The target is a PemK-like, MazF-like toxin of a type II toxin-antitoxin system from Rhizobium.

Target sequence: MSDNRMPPNGSVFQYPYLWKWQQDRGETEGRKERPVCMMLAIPRGKQTHLILLAISGTPPRSDQTALEIPALERRRSGLREWKDGWITVSEYNYDVAETSFYYDPNAEILGQFSKAFLGKVAEAAKPFITQKSAQIKRR

Starting binder: LSLIIAFFYYWLAEWRAYEKFPDAPASERRRRAYQYFDELVDEEFGAGSAEARELRRELRRRRRERDD

Computed backbone of the complex, before any changes:
């Protein structure tokens, strides 16, 4: 087995996330990097499918659903200097680690959310994960 | 899409198994997780639905890849 392990689920790192509203306007590049949470890394064959949730310092838009990140989890995830934080659960970027132009396998891991908090994120994401419109593919 | 949904629901099922049986051996917790997975997909998509069958098929393929 090759040694190409992904960081554990819940890992937080910088990524040029593309918002749904940006994609709807025809944008294809995430203009600036922002912290994302890798909620799931799914191995299938030689590919690793990534489910990446955006983290923002501002409350969600009216067309977004997000959870406020507790102070302890902001510390765990490398965001301790953030006054407020939100993790968006109503949309996600989808990528393939091995072929991505956006995922950096050498990116610094800022931290990791606890399993308990990831459980809350997963429950909040449940109604959206089955919707095709929530997925933003980064080919 | 079914790959992502299957893994997501299995991950939720593993979480439930861990909450209920935190001290159980890994094999027993995994068995419980498969039971919870079946419950979750049947609840969401309907028992006997095409969606539930496809998701189960996807999970079985993943199990075979994992076990080799």
């Amino acid at each position: 087995m090759s040694d190409n392990r992904m960081p554990p689920n819940g890992s937080v790192f910088q990524y040029p996330y593309l918002w749904k509203w940006q994609q709807d306007r025809g944008e294809t590049e995430g203009r600036k990097e922002r912290p994302v949470c890798m909620m799931l890394a799914i191995p299938r064959g030689k590919q690793t499918h990534l489910i990446l949730l955006a983290i923002s310092g501002t409350p969600p838009r009216s067309d977004q659903t997000a959870l406020e990140i507790p102070a302890l989890e902001r510390r765990r995830s490398g965001l301790r200097e953030w006054k407020d934080g939100w993790i968006t659960v109503s949309e996600y970027n989808y990528d393939v680690a091995e072929t991505s132009f956006y995922y950096d396998p050498n990116a610094e891991i800022l931290g990791q959310f606890s399993k308990a908090f990831l459980g809350k994120v997963a429950e909040a994401a449940k109604p959206f994960i089955t919707q095709k419109s929530a997925q933003i593919k980064r080919r | 899409l079914s790959l992502i949904i299957a893994f997501f629901y299995y991950w939720l099922a593993e979480w439930r198994a861990y909450e209920k049986f935190p001290d159980a051996p890994a094999s027993e917790r995994r068995r419980r997780a498969y039971q919870y997975f079946d419950e979750l997909v049947d609840e969401e998509f309907g028992a006997g639905s095409a969606e539930a069958r496809e998701l189960r098929r996807e999970l079985r393929r993943r199990r075979r890849e994992r076990d080799d």

All structures and binding effects here are computed, and only experiments could confirm them.

## Variant 1

Problem: Binder F7, in helix 1, touches target I42, while binder R61, in helix 3, lies against the like-charged target R44. How does F7L with R61W compare with the parent sequence, the best design so far?

Solution: The predicted effect is negative, and the parent stays. No reliable binding pose emerges, and either swap could be responsible.

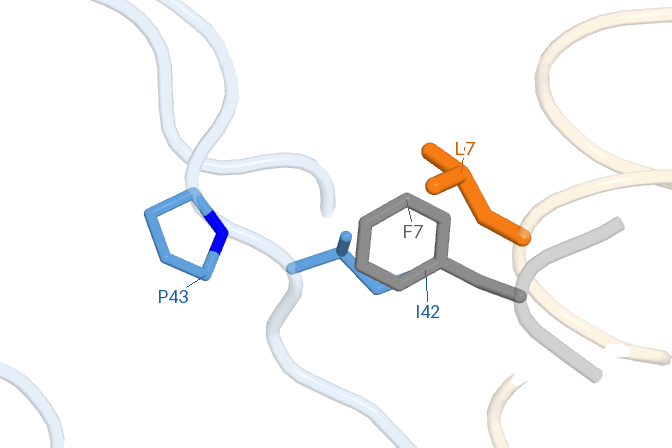
F7L near target I42 and P43, with the old side chain gray, the new one orange and target residues blue. These views use one predicted model apiece and draw its polar contacts as dashes; the text counts only contacts that most of the models share.

## Variant 2

Problem: What does F7L do alone at the contact with target I42?

Solution: It is expected to reduce affinity and is dropped. The pose is again uncertain. Leucine is hydrophobic too, so the flat ring may be what matters.

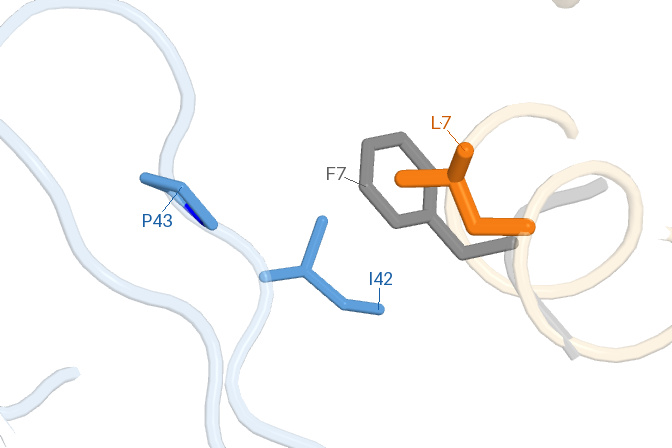
F7L near target I42 and P43.

## Variant 3

Problem: Binder F8 nestles among target M39, L40, A122, A125, K126 and I129, and F7 meets I42. What follows from F7Y with F8L?

Solution: Predicted affinity barely moves, so neither is kept. Y7 still meets target I42, but the smaller L8 loses M39 and A125. Opposing effects could be cancelling.

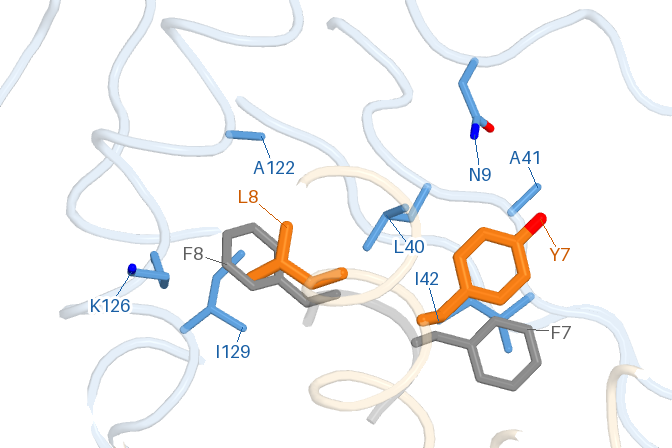
F7Y and F8L near target L40, I42, A122 and I129.

## Variant 4

Problem: In binder helix 2, L40 and E44 only graze target K126. What do L40D and E44Q do?

Solution: The predicted effect is neutral, and the parent stands. D40 forms a salt bridge with target K126, and Q44 brushes T130. The charge pair may barely repay the cost of displacing water.

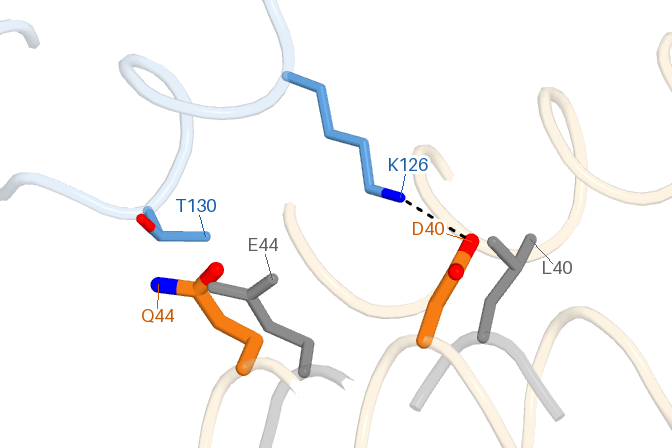
L40D and E44Q near target K126 and T130.

## Variant 5

Problem: Binder F8 occupies the patch around target M39 and A122, while E65 in helix 3 skims target P43, R44 and G45. How does F8Y with E65K fare?

Solution: The pair is expected to reduce affinity and is discarded. Its placement is unreliable. A hydroxyl may fit the largely nonpolar patch poorly, though the charge reversal could contribute.

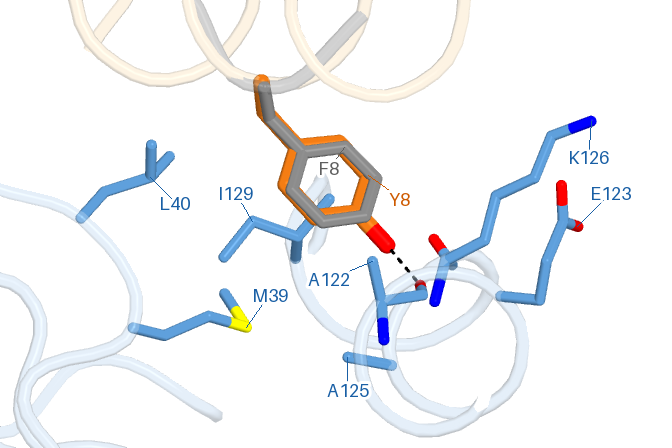
F8Y among target M39, L40, A122 and I129.

## Variant 6

Problem: Binder L3, early in helix 1, rests on target I42, R44 and H49. What is the effect of L3F?

Solution: It is expected to enhance affinity and joins the parent sequence. F3 keeps the same partners, while binder I4 shifts from target I129 to I42. The ring may cover this surface better, though the contacts do not establish why.

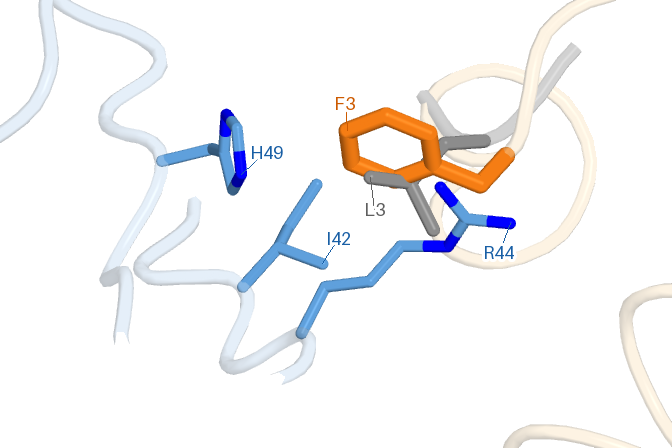
L3F near target I42, R44 and H49.

## Variant 7

Problem: Binder Y9 leans on target K126, and binder R16 forms a salt bridge with target E123. What happens with Y9R and R16D?

Solution: The predicted effect is strongly negative, so both are dropped. No dependable pose remains. Each swap puts a charge near a like charge, so repulsion is plausible.

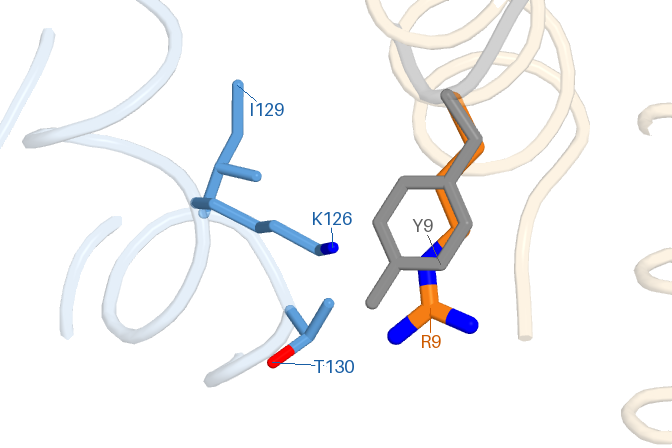
Y9R near target K126, I129 and T130.

## Variant 8

Problem: Binder I4 contacts target I42, I51 and Y94. How does its isomer compare in I4L?

Solution: Little change in affinity is predicted, and I4 stays. Leucine keeps target Y94 and trades I42 and I51 for H49, suggesting some freedom in hydrophobic shape.

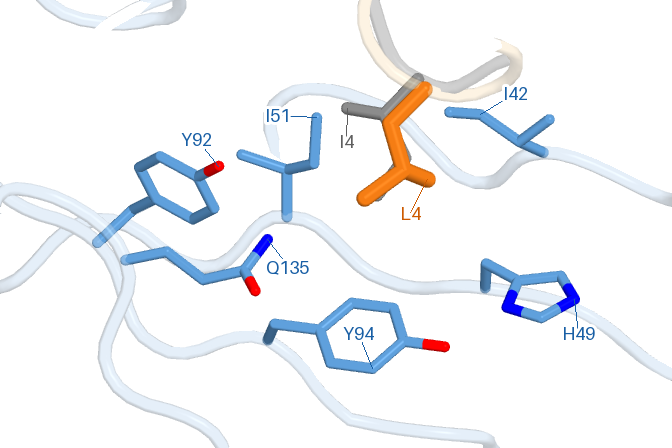
I4L near target I42, H49, I51 and Y94.

## Variant 9

Problem: Next to binder I4 and its contacts with target I42, I51 and Y94, binder I5 touches target T130. What do I4S and I5N do?

Solution: They are expected to reduce affinity sharply and are rejected. The complex cannot be modelled with confidence. Small polar side chains probably forfeit hydrophobic packing, though their separate shares are unknown.

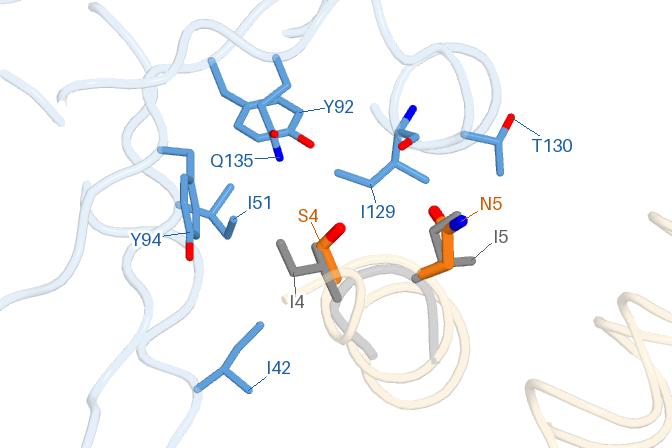
I4S and I5N, laid onto the parent's pose, near target I51, Y94 and T130.

## Variant 10

Problem: Binder W11 covers target M39, L40, L118 and A122. What comes of W11Y?

Solution: The predicted effect is negligible, and W11 remains. Tyrosine loses target M39 but holds the rest, so a smaller aromatic seems sufficient.

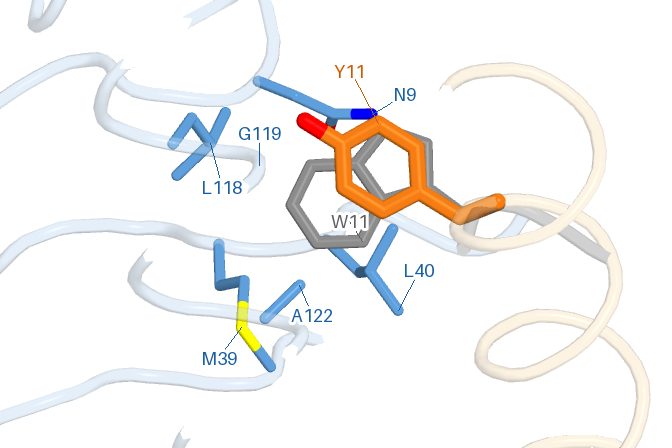
W11Y near target M39, L40, L118 and A122.

## Variant 11

Problem: Binder W15 lies along a target helix at K115, A116 and G119. How does W15D fare?

Solution: A large loss of affinity is predicted, and the swap is dropped. The pose becomes uncertain. Despite the nearby lysine, this surface probably needs nonpolar cover that aspartate cannot supply.

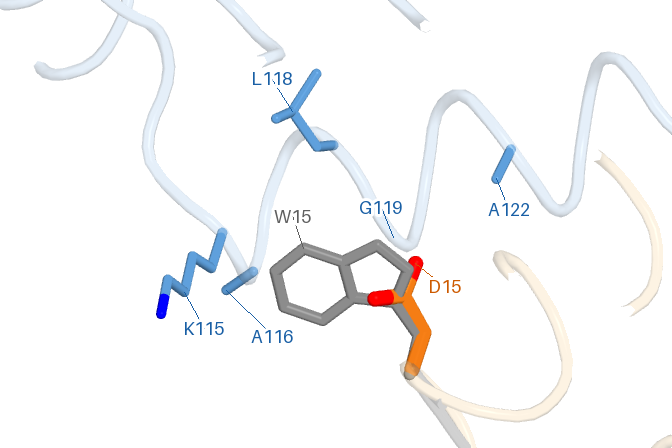
W15D, laid onto the parent's pose, near target K115, A116 and G119.

## Variant 12

Problem: Binder F7 touches target I42, while R66 in helix 3 has no lasting target partner. What do F7H and R66H do together?

Solution: The predicted effect is positive, and both enter the parent sequence. H7 keeps a ring against target I42. H66 touches target P43 and hydrogen-bonds to its backbone, while binder F8 loses target L40. Either histidine could account for the gain.

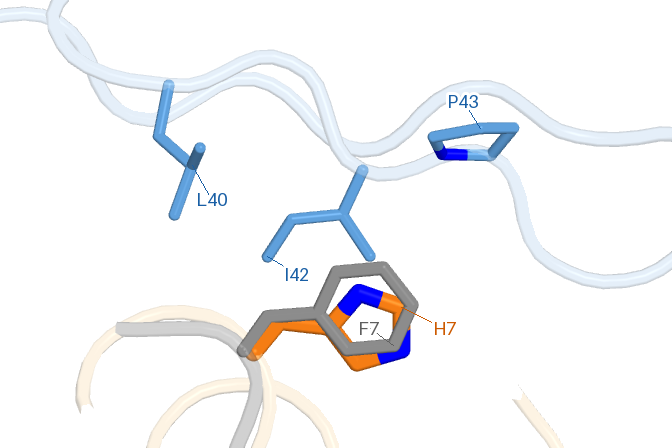
F7H near target L40, I42 and P43.

## Variant 13

Problem: At the binder site facing target K115, A116 and G119, what does W15L do?

Solution: This swap is expected to enhance affinity and is carried forward. L15 exchanges target A116 for L118, binder F8 regains target L40, and binder H66 stops resting on target P43. A compact hydrophobe may sit more snugly against the helix.

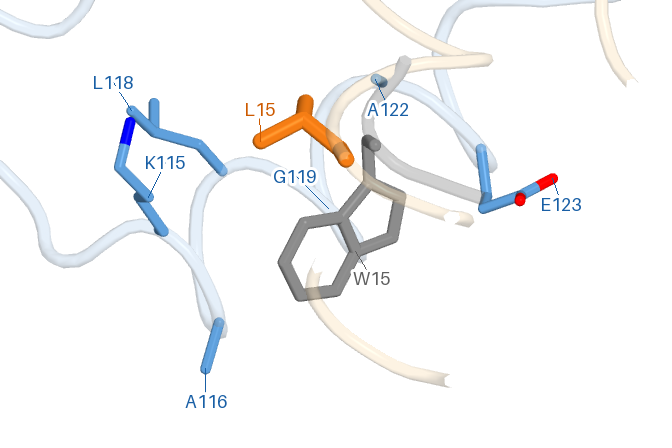
W15L near target K115, A116, L118 and G119.

## Variant 14

Problem: Binder F8 still spans target M39, L40, A122, A125, K126 and I129. What does F8L do alone in the current parent?

Solution: The predicted effect is strongly negative, so F8 stays. L8 loses target M39 and A125, as in variant 3. Now binder W11 also loses target M39, and L15 loses L118 and G119. The ring may seat the whole helix, with the earlier tolerance depending on different neighbors, including Y7 and W15.

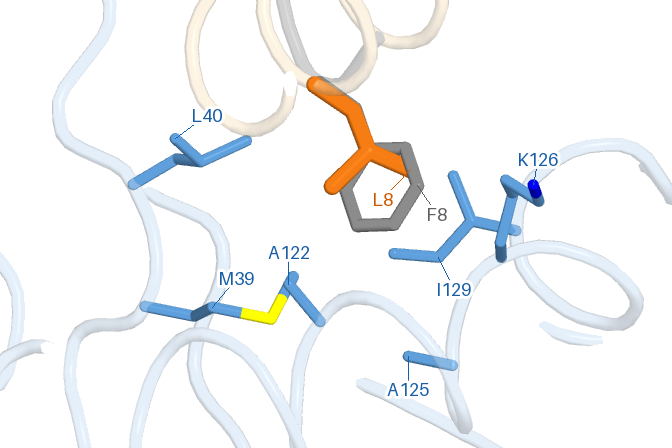
F8L among target M39, L40, A122, A125 and I129.

## Variant 15

Problem: Binder E44 lightly touches target K126 and T130. What is the effect of E44P?

Solution: Predicted affinity holds steady, and the parent is retained. P44 has no stable target contact, while binder E43 pairs with target K126, perhaps compensating.

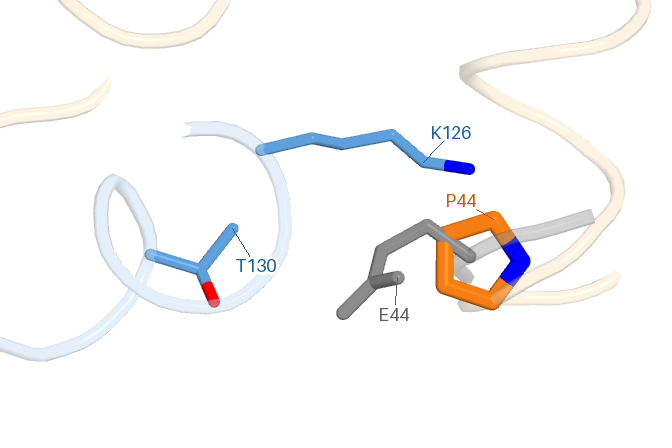
E44P near target K126 and T130.

## Variant 16

Problem: Binder L12 lies against target A122, E123 and K126, while H66 now lacks a steady partner. How does L12Q with H66V compare?

Solution: The pair is expected to reduce affinity and is set aside. Q12 keeps target A122 and hydrogen-bonds to E123 but loses K126, and V66 stays unengaged. Lost nonpolar packing at position 12 is the likelier cause, though it is not isolated.

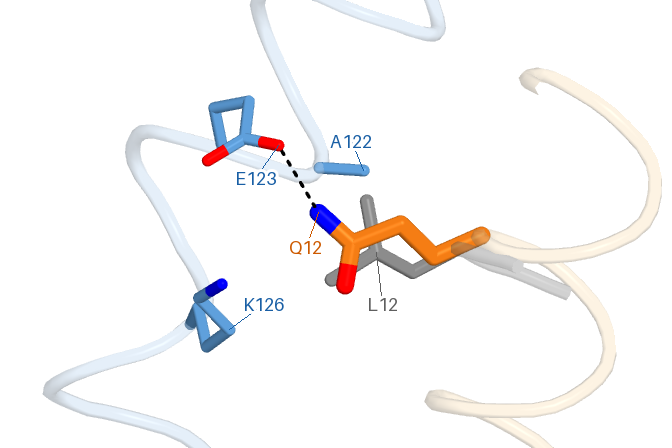
L12Q near target A122, E123 and K126.

## Variant 17

Problem: Binder F3 rests on target I42, R44 and H49. What happens when F3L restores leucine?

Solution: The predicted effect is neutral, so F3 remains. L3 has the same partners, while binder I4 regains target I129 and binder R61 meets target R44. The ring's earlier advantage may depend on the surrounding sequence.

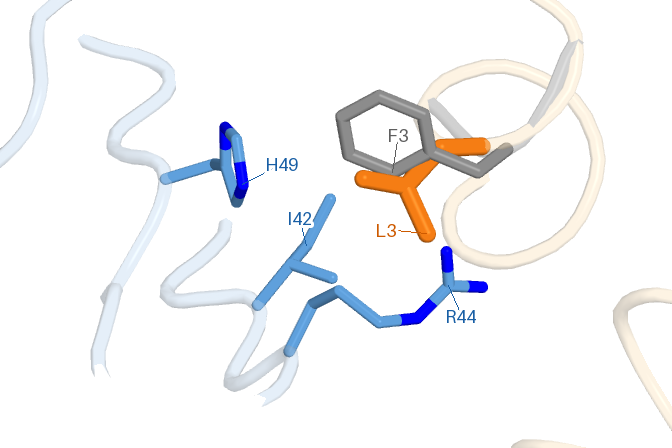
F3L near target I42, R44 and H49.

## Variant 18

Problem: Binder H66 has no persistent target contact. What does H66N do?

Solution: No appreciable change in affinity is expected, and H66 stays. Asparagine also finds no steady partner. This hints that H7 mattered more in variant 12, although removing R66 may have helped.

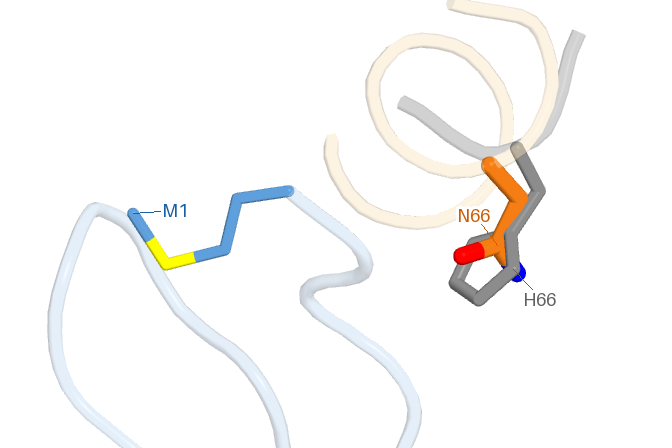
H66N with target M1.

## Variant 19

Problem: Binder E65 just reaches target P43. How does E65K fare alone?

Solution: Predicted affinity is about the same, and the swap is not adopted. K65 makes no lasting target contact. That tolerance points toward F8Y as the cause of the loss in variant 5, although the parent has since changed.

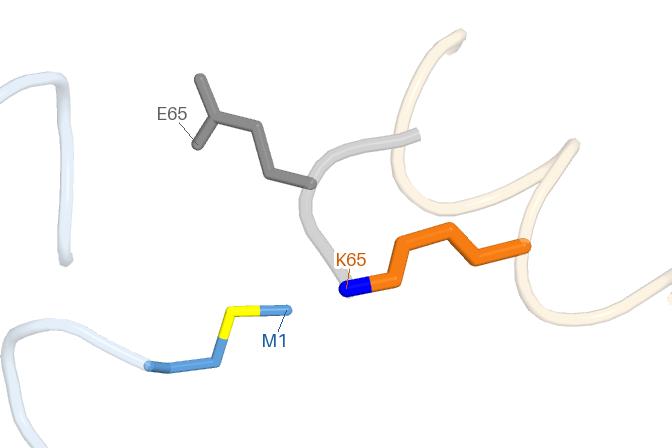
E65K with target M1, the old binder laid onto the new pose.

## What the predictions favor

The best design is variant 13, which carries L3F, F7H, W15L and R66H. It has a confidently modelled interface and is predicted to bind far better than the starting binder.

Final sequence: LSFIIAHFYYWLAELRAYEKFPDAPASERRRRAYQYFDELVDEEFGAGSAEARELRRELRRRRREHDD

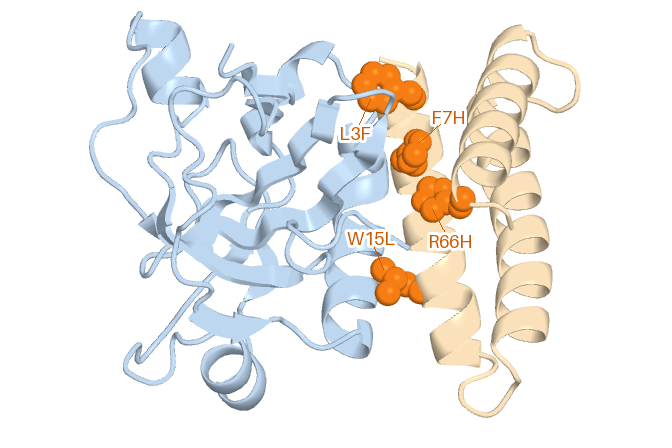
The final complex, with the target pale blue, the binder pale orange and side chains that differ from the start as orange spheres.

The predictions favor a largely hydrophobic face on binder helix 1. At its center, phenylalanine at position 8 fills the patch around target M39, L40, A122 and I129, beside tryptophan or tyrosine at 11. Leucines at 12 and 15 cover the target helix from K115 to K126. Near target I42, H49 and Y94, position 3 takes phenylalanine or, in the final context, leucine, and 4 takes isoleucine or leucine. Position 7 favors a ring, with histidine in the best design, and I5 covers target T130.

At the edges, the best design pairs binder R16 with target E123 and binder E58 with target R44. Binder positions 44, 65 and 66 appear tolerant.

The predictions argue against leucine at 7, shrinking F8 in the final design, and aspartate at 15. Combined swaps also caution against tyrosine at 8, polar residues at 4, 5 and 12, and like charges facing target E123 and K126.